The target is N-acetylmuramoyl-L-alanine amidase from Streptosporangiales, possibly a single domain of it.

Target sequence: MTINIVKRSAWNARPPRDPDAVVKVPWSKRIEFVVHHTEGPTTQTPREIQDFHMDERGWNDIGYNFLVRDDGTVYEGRGWDVRGAHATDHNVSGIGCSYIGMNSPTDAVKMAIRALYDEACAKAGRTLAKRAHLQVGNTDCPGTKLLAWVEAGMPVPAAAGADLPSDDDRLA

Starting antibody Fv, numbered sequentially along each chain: VH: EVQLVQSGAEVKKPGSSVKVSCKASGYTSTLASMHWVRQAPGQGLEWIGEIYPEYGFTNYNQKFKDRATLTVDKSTSTAYMELSSLRSEDTAVYYCARFEVFDNADDESVIWGQGTLVTVSS VL: DIQMTQSPSSVSASVGDRVTITCKASQGIDNFLAWYQQKPGKSPKLLIYAANNLASGVPSRFSDSGSGTDFTLTISSLQPEDFATYFCQQDESTPLTFGGGTKVEIK

Folding the sequences together gives this model.
């Protein structure tokens, strides 16, 4: 399934603070996919998150490779090919994907994150490790519900409008 | 400093299997993968596959998918490459290699084992 | 799979010569190319990674140019220890693939 990704220009992203500090990462070095949350309101825009990371934390750009809103909309952060700033020592090895919110992820979020994970595996030509941020760092990110979902193997929810059984029937 | 020490040379008959070991000593990283590469006499290098020691995940060159098996024994820090249904064209030096994954793109290293000659002859 | 085509297959050269070796990828690999030196009976030794980065301890006479599909390794002034076989390798994606090699021989 093709994933619709809202590109940086569509959310009026700022360019990196220093373009020469942007580091490209080959697919051969991607070995994990790291799930985060922003720990902020679900209404926060990618541009507001970028402004916070750049202006308050002094980072070169938005830290995540991708972001996902409650309705399942996927936003390009740094993208597939760039070193993130989402988990110390895991920014080359890991693609960082953040739910925009706190601890109430929707089924649409889970479907979108899993679709990004599957696409990353296809691009890398291998199975990437499924990680939550707290599994690779000293943090409470991404909250208890996303952590449990990642530990369960990122199971695909039975989304509204699908003719499939509920996830409970498949996970039992 | 990480060192990779491989098992000794082997002579095998067609149709049999070989299992080459690669013991890591010194620093080990849970994020590092172990790669296997071979080199037939007088020829170039051919990638066989990779395994992540922490997870046991594998990824194979399609050419070897049905005959190669990569495993790790974490208790001894030893990786293994097994190749089955050997043919004369499998005669090669087999290397294990560790590619260090760094957050700093200005610093990269590759550590190779010394190589293991596998000769397949009737 | 990304095919790596390396030329020439051999070079006959004298100490002090400038040597160039080319490597072409069958599709774009950005700057994700490495160069290795291999002497007989030895494991490969990394010279250059990510196209423009000298590995630790590698002399500055080694350099790379190119991006995308076409790359060139240059040895600006050949030294006695540089007689070896050289391989390019792409690390953009798996399977990792290597050029066929270039043997640099003393004239």
């Amino acid at each position: 399934m093709t994933i619709n990704i809202v590109k940086r220009s569509a959310w009026n992203a700022r360019p990196p603070r220093d373009p020469d500090a942007v580091v490209k990462v080959p697919w051969s070095k991607r070995i994990e996919f790291v799930v985060h949350h922003t720990e902020g309101p679900t209404t926060q825009t990618p541009r507001e998150i970028q402004d916070f990371h750049m202006d308050e934390r002094g980072w070169n750009d938005i830290g995540y490779n991708f972001l996902v809103r409650d309705d399942g909309t996927v936003y390009e952060g740094r993208g597939w090919d760039v070193r993130g700033a989402h988990a110390t020592d895991h920014n080359v090895s890991g693609i960082g994907c953040s739910y925009i919110g706190m601890n109430s992820p929707t089924d649409a979020v889970k479907m979108a994150i899993r679709a990004l994970y599957d696409e990353a595996c296809a691009k890398a030509g291998r199975t990437l490790a499924k990680r939550a941020h707290l599994q690779v760092g000293n943090t409470d990110c991404p909250g208890t519900k996303l952590l449990a979902w990642v530990e369960a193997g990122m199971p695909v929810p039975a989304a509204a409008g699908a003719d499939l059984p509920s996830d409970d029937d498949r996970l039992a | 400093e990480v060192q990779l020490v491989q098992s000794g040379a082997e002579v095998k008959k067609p149709g049999s299997s070989v299992k080459v070991s690669c013991k890591a000593s010194g620093y080990t990283s849970t994020l590092a993968s172990m790669h296997w590469v071979r080199q037939a006499p007088g020829q170039g290098l051919e990638w066989i596959g990779e395994i992540y020691p922490e997870y046991g995940f594998t990824n194979y060159n399609q050419k070897f998918k049905d005959r190669a098996t990569l495993t790790v024994d974490k208790s001894t820090s030893t990786a293994y490459m097994e190749l089955s249904s050997l043919r004369s064209e499998d005669t090669a030096v087999y290397y294990c290699a560790r590619f260090e994954v760094f957050d700093n793109a200005d610093d990269e290293s590759v550590i190779w084992g010394q190589g293991t000659l596998v000769t397949v002859s009737s | 799979d990304i095919q790596m085509t390396q030329s020439p297959s051999s070079v006959s050269a004298s100490v002090g010569d400038r040597v160039t070796i080319t490597c072409k990828a069958s599709q774009g690999i950005d700057n994700f190319l490495a160069w290795y030196q291999q002497k007989p009976g030895k494991s490969p030794k990394l010279l250059i990674y990510a196209a423009n980065n000298l590995a630790s301890g590698v002399p500055s006479r080694f350099s790379d140019s190119g991006s995308g599909t076409d790359f060139t390794l240059t040895i600006s002034s050949l030294q006695p220890e540089d007689f070896a076989t050289y391989f390019c390798q792409q690390d953009e994606s798996t399977p990792l693939t290597f050029g066929g090699g270039t043997k640099v021989e003393i004239k």

All structures and binding outcomes here are computed predictions, not measurements.

Step 1 puts tryptophan in place of H:Phe57 and glutamate in place of H:Val101, which touch target Ala129 and Ser93, respectively (H: and L: mark the binder's heavy and light chains; target residues have no prefix). The variant shows reduced predicted binding. Its pose is uncertain, but extra bulk or a poorly solvated charge could be responsible.

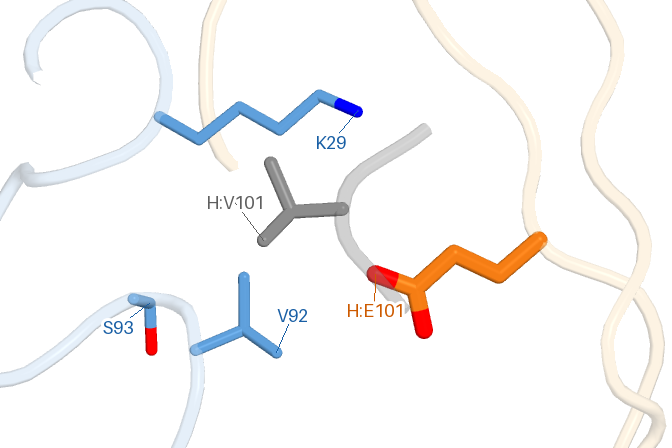
Glutamate in place of H:Val101, overlaid on the baseline pose near Lys29, Val92 and Ser93, with the old side chain gray, the new one orange and the target blue. Throughout, dashed lines are the polar contacts of just the one model drawn; a bond that most other predictions lack is treated as absent in the text.

Step 2 tries isoleucine in place of H:Asp103, serine in place of L:Asp30 and proline in place of L:Thr94. H:Asp103 hydrogen-bonds to Arg83 and the backbone of Asp89, Asn91 and Val92; L:Asp30 forms a salt bridge with Lys24; L:Thr94 bonds to the Ala124 backbone. Predicted association is strongly disfavored relative to the baseline, still the starting design. No reliable pose emerges, perhaps because three polar anchors go at once.

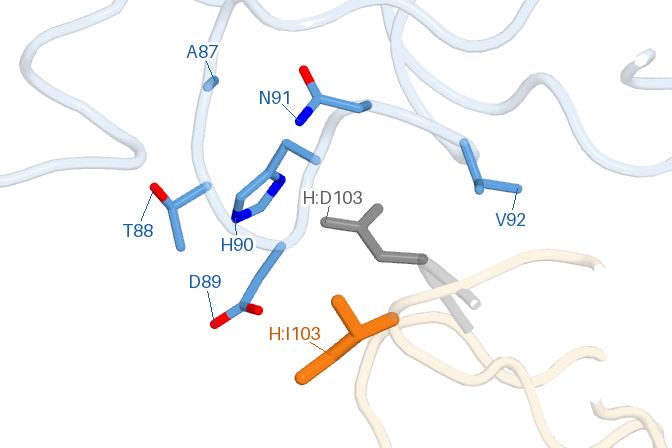
Isoleucine in place of H:Asp103, beside target residues Ala87 to Val92.

Step 3 puts aspartate in place of H:Glu50, which pairs with Arg126, and tyrosine in place of L:Glu92, whose backbone bonds to those of Trp27 and Ser28. Were the binder to take on both, the expected result would be essentially no change in binding, so the baseline stays. The shorter acid keeps the salt bridge but loses its packing, while tyrosine keeps the backbone bonds and leans on Trp27. Preserved polar contacts may explain the tie.

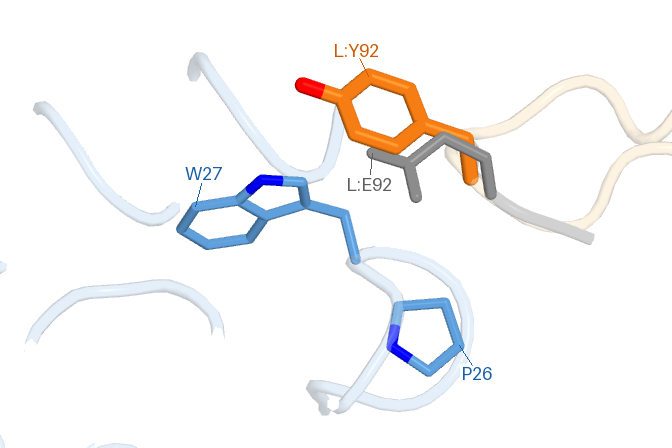
Tyrosine in place of L:Glu92, beside Pro26 and Trp27.

Step 4 combines leucine in place of H:Asp103, glutamine in place of H:Glu108 and isoleucine in place of L:Thr94. The originals engage the Asp89 loop, the charge of Lys29 and the Ala124 backbone. The modelled complex is likely no different in strength from the baseline, which is kept. Leucine rests on Asp89, glutamine grazes Lys29 and isoleucine meets Arg126. New packing and relief of repulsion with Asp89 may offset the lost polar bonds.

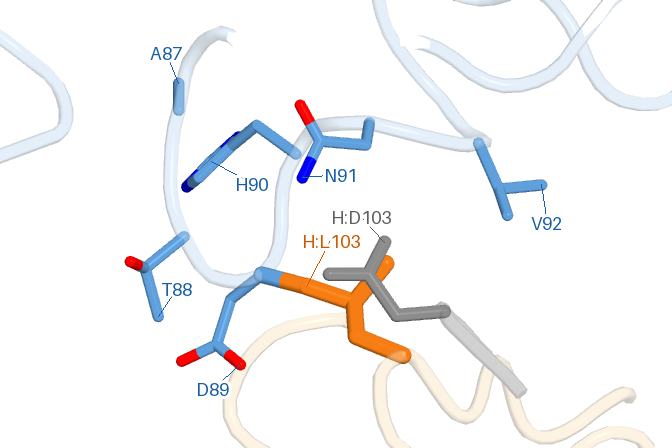
Leucine in place of H:Asp103, beside Ala87 to Val92.

Step 5 pairs methionine in place of H:Tyr52, which contacts Ile31 and hydrogen-bonds to Arg126, with leucine in place of the loop-binding H:Asp103. Predicted affinity is sharply decreased relative to the baseline. The binder cannot be placed with confidence. Since step 4 tolerates the same leucine, either methionine is costly or leucine needs its earlier companions.

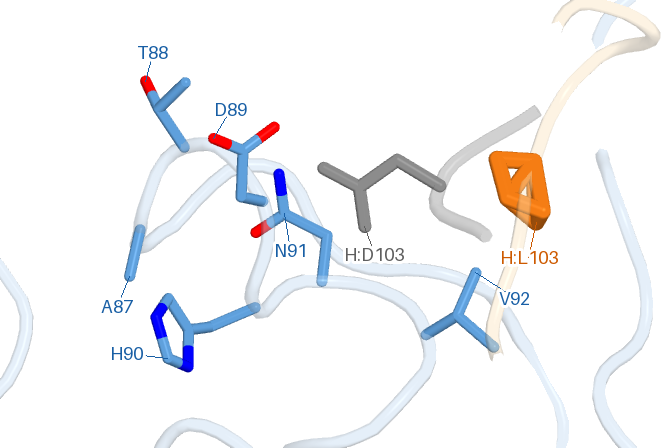
Leucine in place of H:Asp103, overlaid on the baseline pose beside Ala87 to Val92.

Step 6 puts serine in place of L:Phe32, glutamate in place of L:Asp91 and leucine in place of L:Glu92. The ring covers Lys24, Val25 and Pro26, while the acids make backbone bonds to the Trp27–Ser28 segment. Computed affinity, set against the baseline, comes out behind. Without a dependable pose, lost aromatic packing is only a plausible cause.

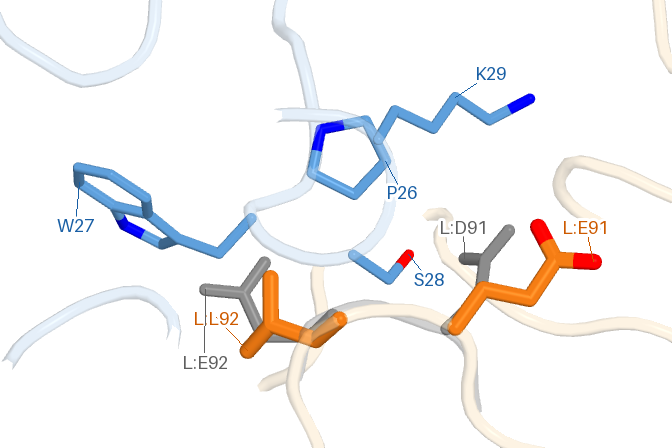
Glutamate in place of L:Asp91 and leucine in place of L:Glu92, beside Pro26 to Lys29.

Step 7 tries leucine in place of both H:Ser33, which has no stable contact, and H:Phe57, which touches Ala129. The variant shows greatly improved predicted binding and becomes the baseline. H:Leu33 reaches Ile31, H:Leu57 lies against Thr127 and Ala129, and H:Tyr52 trades Arg126 for Ala129. Better nonpolar fit is the likely gain, though neither mutation is tested alone.

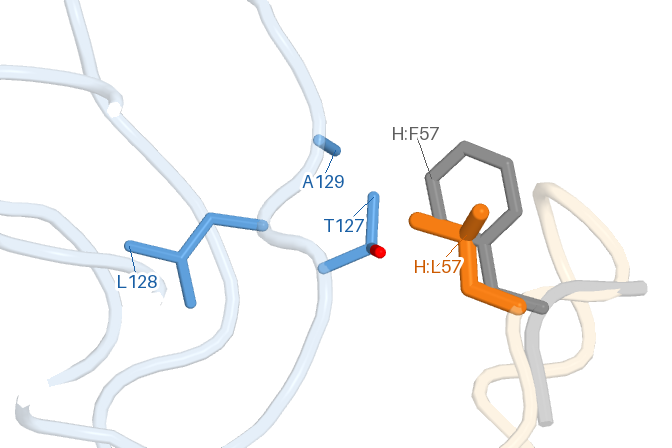
Leucine in place of H:Phe57, beside Thr127, Leu128 and Ala129.

Step 8 puts glycine in place of H:Tyr52, now against Ile31 and Ala129, and isoleucine in place of H:Phe102, which has no consistent partner. Predicted association is heavily disfavored relative to the baseline. Glycine loses touch with the target and isoleucine only brushes Val92. A new salt bridge from H:Glu54 to Arg131 apparently cannot make up for what may be a cavity or a floppier loop.

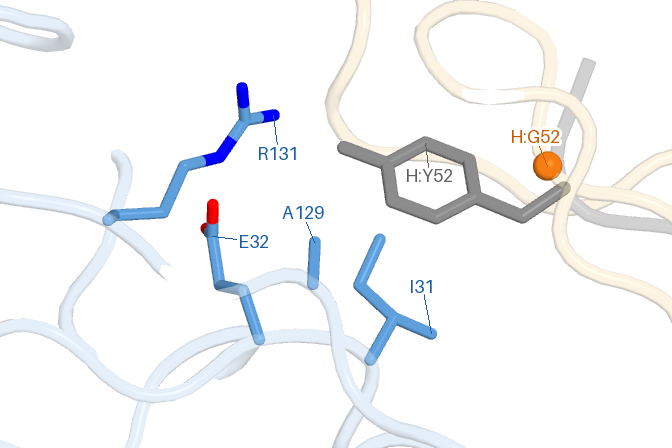
Glycine in place of H:Tyr52, near Ile31, Glu32, Ala129 and Arg131.

Step 9 combines phenylalanine in place of H:Leu57, which touches Thr127 and Ala129, with isoleucine in place of H:Asp103, which bonds to the backbone from Asp89 to Val92. Were the binder to adopt these, the expected result would be a large loss of binding. The pose is unresolved, but the ring may fit less well, and isoleucine's side chain cannot hydrogen-bond.

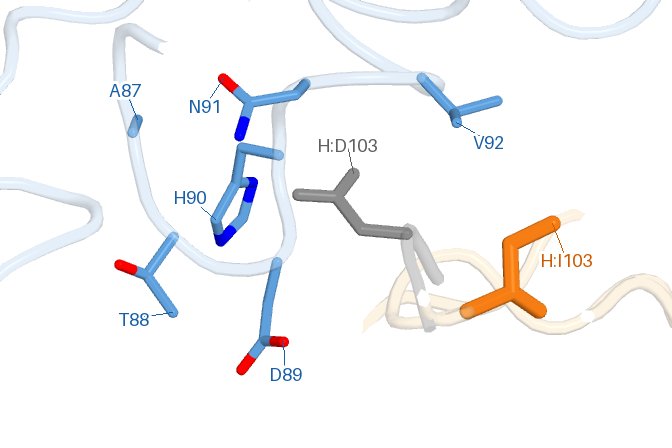
Isoleucine in place of H:Asp103, with the target loop from Ala87 to Val92.

Step 10 puts serine in place of H:Leu31, which rests on His90, and lysine in place of H:Asp103, bonded to the same loop. The modelled complex is likely much looser than the baseline. Serine makes only glancing contacts, lysine lies against Asp89 without the backbone bonds, and H:Val101 leaves Ser93. The hold on this loop seems weakened at several points.

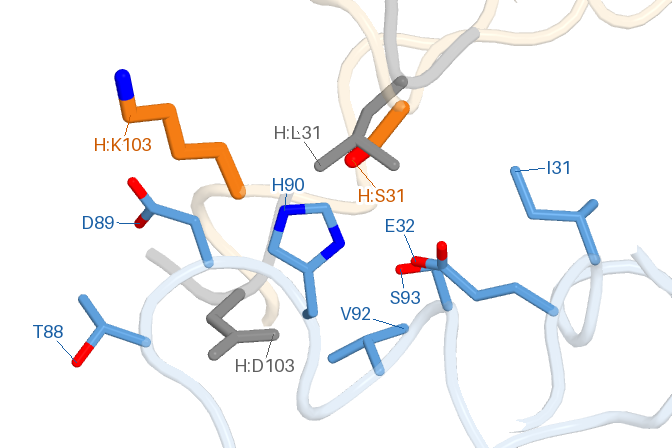
Lysine in place of H:Asp103 and serine in place of H:Leu31, near Ile31, Asp89, His90 and Ser93.

Step 11 tries isoleucine in place of H:Val101, which touches Lys29 and Ser93, and proline in place of H:Ala105, which lacks a steady contact. Predicted affinity is increased, and this variant becomes the baseline. Isoleucine keeps valine's partners and adds Ile31 and Val92, while proline skims Val23 and Arg83. The extra carbon may fill a hydrophobic gap, and proline may stiffen the binder's loop.

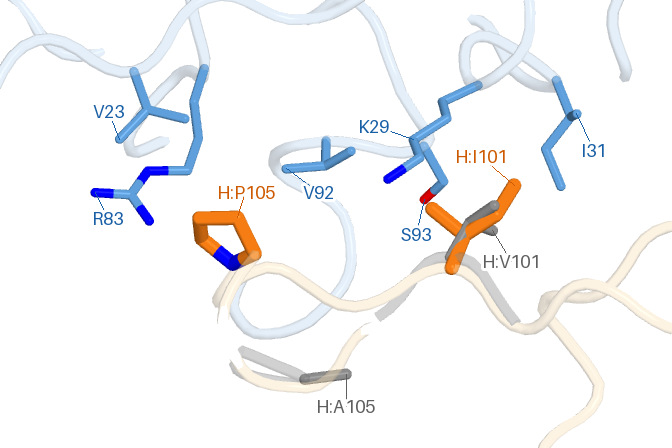
Isoleucine in place of H:Val101 and proline in place of H:Ala105, near Val23, Lys29, Ile31, Arg83, Val92 and Ser93.

Step 12 puts histidine in place of H:Leu31, lysine in place of H:Asp103 and tryptophan in place of L:Asp30. These positions engage His90, the Asp89 loop backbone and Lys24, respectively. Computed affinity comes out far behind the baseline. Histidine bonds to Ser93, lysine forms a salt bridge with Asp89, and tryptophan lies against Lys24. These contacts probably fail to repay the lost backbone bonds, the lost Lys24 salt bridge and the withdrawal of H:Ile101 from Lys29 and Val92.

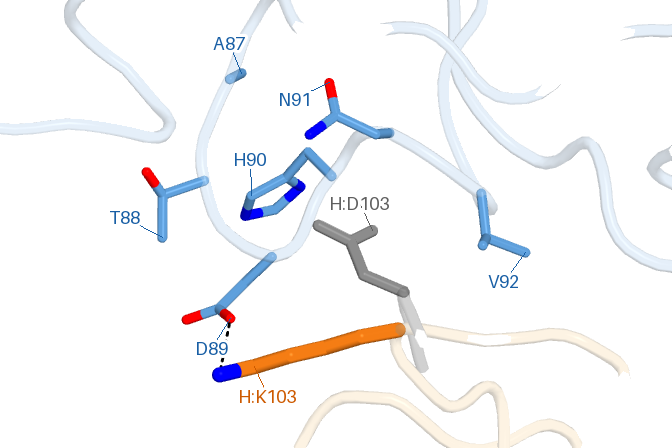
Lysine in place of H:Asp103, beside Ala87 to Val92.

Step 13 combines isoleucine in place of H:Leu33, threonine in place of H:Ile101 and serine in place of H:Asp103. The first two originals share Ile31, and the third holds the Asp89 loop. The variant shows greatly reduced predicted binding. H:Ile33 still meets Ile31, but threonine hardly reaches Lys29, Ile31 or Val92, and serine finds no lasting partner. Both polar replacements may simply be too short.

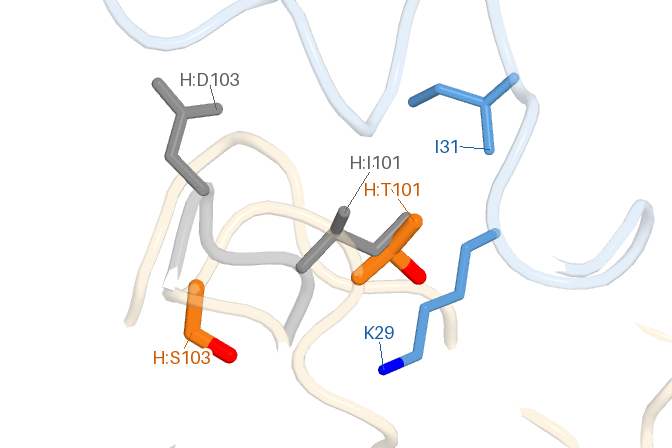
Serine in place of H:Asp103 and threonine in place of H:Ile101, with Lys29 and Ile31 drawn and the baseline binder overlaid on the new pose.

Step 14 puts valine in place of H:Tyr52, threonine in place of H:Glu108 and glutamate in place of L:Asp91. The originals touch Ile31, pair with Lys29 and make a backbone bond to Ser28, respectively. The modelled complex is likely tighter, and the variant becomes the baseline. Valine keeps Ile31, L:Glu91 keeps the Ser28 bond, and threonine gives up the salt bridge. These contacts alone do not explain the gain. The smaller valine may let its neighbors settle, since H:Leu31 now reaches Ile31 and H:Tyr55 hydrogen-bonds to Glu32.

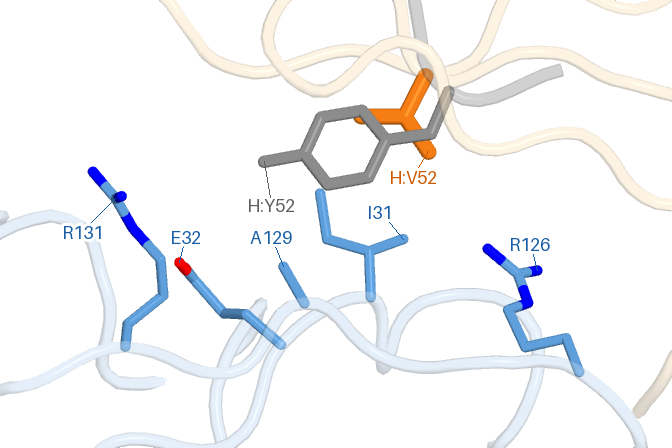
Valine in place of H:Tyr52, near Ile31, Glu32, Arg126, Ala129 and Arg131.

Step 15 tries serine in place of H:Leu33, which contacts Ile31, and asparagine in place of L:Phe32, which spans Lys24 to Pro26. Predicted association is strongly disfavored relative to the baseline. Serine loses Ile31 and asparagine retains only Pro26. The reduced nonpolar contact probably outweighs a new bond from L:Thr94 to the Gly125 backbone.

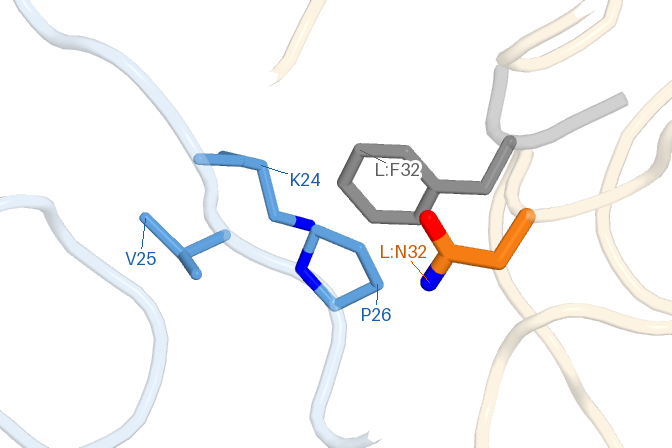
Asparagine in place of L:Phe32, beside Lys24, Val25 and Pro26.

The best design is the step 14 variant, which also carries the mutations of steps 7 and 11. Its interface is confidently modelled, and its predicted binding is far better than that of the start.

Its sequence: VH: EVQLVQSGAEVKKPGSSVKVSCKASGYTSTLALMHWVRQAPGQGLEWIGEIVPEYGLTNYNQKFKDRATLTVDKSTSTAYMELSSLRSEDTAVYYCARFEIFDNPDDTSVIWGQGTLVTVSS VL: DIQMTQSPSSVSASVGDRVTITCKASQGIDNFLAWYQQKPGKSPKLLIYAANNLASGVPSRFSDSGSGTDFTLTISSLQPEDFATYFCQQEESTPLTFGGGTKVEIK

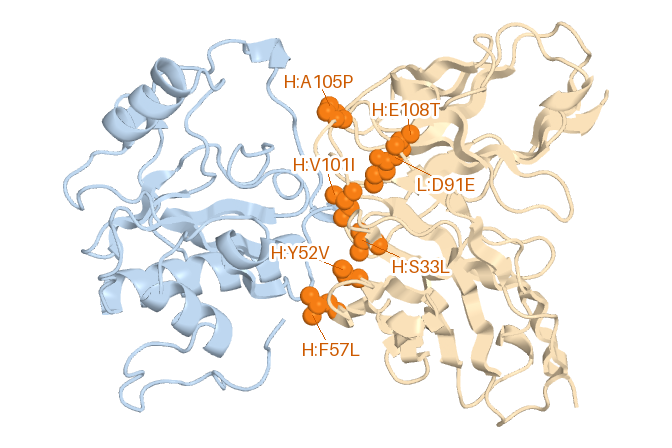
The whole final complex, with the target pale blue, the binder pale orange and side chains that differ from the start as orange spheres.

Against this target, the predictions favor an aliphatic cluster around Ile31, made of H:Leu31, H:Leu33, H:Val52 and H:Ile101. They also favor H:Leu57 along Thr127 to Ala129, an aromatic L:Phe32 over Lys24 to Pro26, and H:Pro105 by Val23. Because mutations come in groups, each individual preference is an inference.

Among polar contacts, the predictions favor H:Asp103 bonding to the backbone from Asp89 to Val92, despite the nearby like charge. Every variant replacing it falls far behind, except one leucine combination that ties. The best design also keeps the acids H:Glu50 and L:Asp30 facing Arg126 and Lys24, and has H:Tyr55 bonded to Glu32. L:Glu91 and L:Glu92 work through their backbones and allow some variation, while the salt bridge to Lys29 appears dispensable. The predictions argue against putting glycine or small polar residues at the hydrophobic positions, and against trading the hydrogen bonds of H:Asp103 for a positive charge beside Asp89.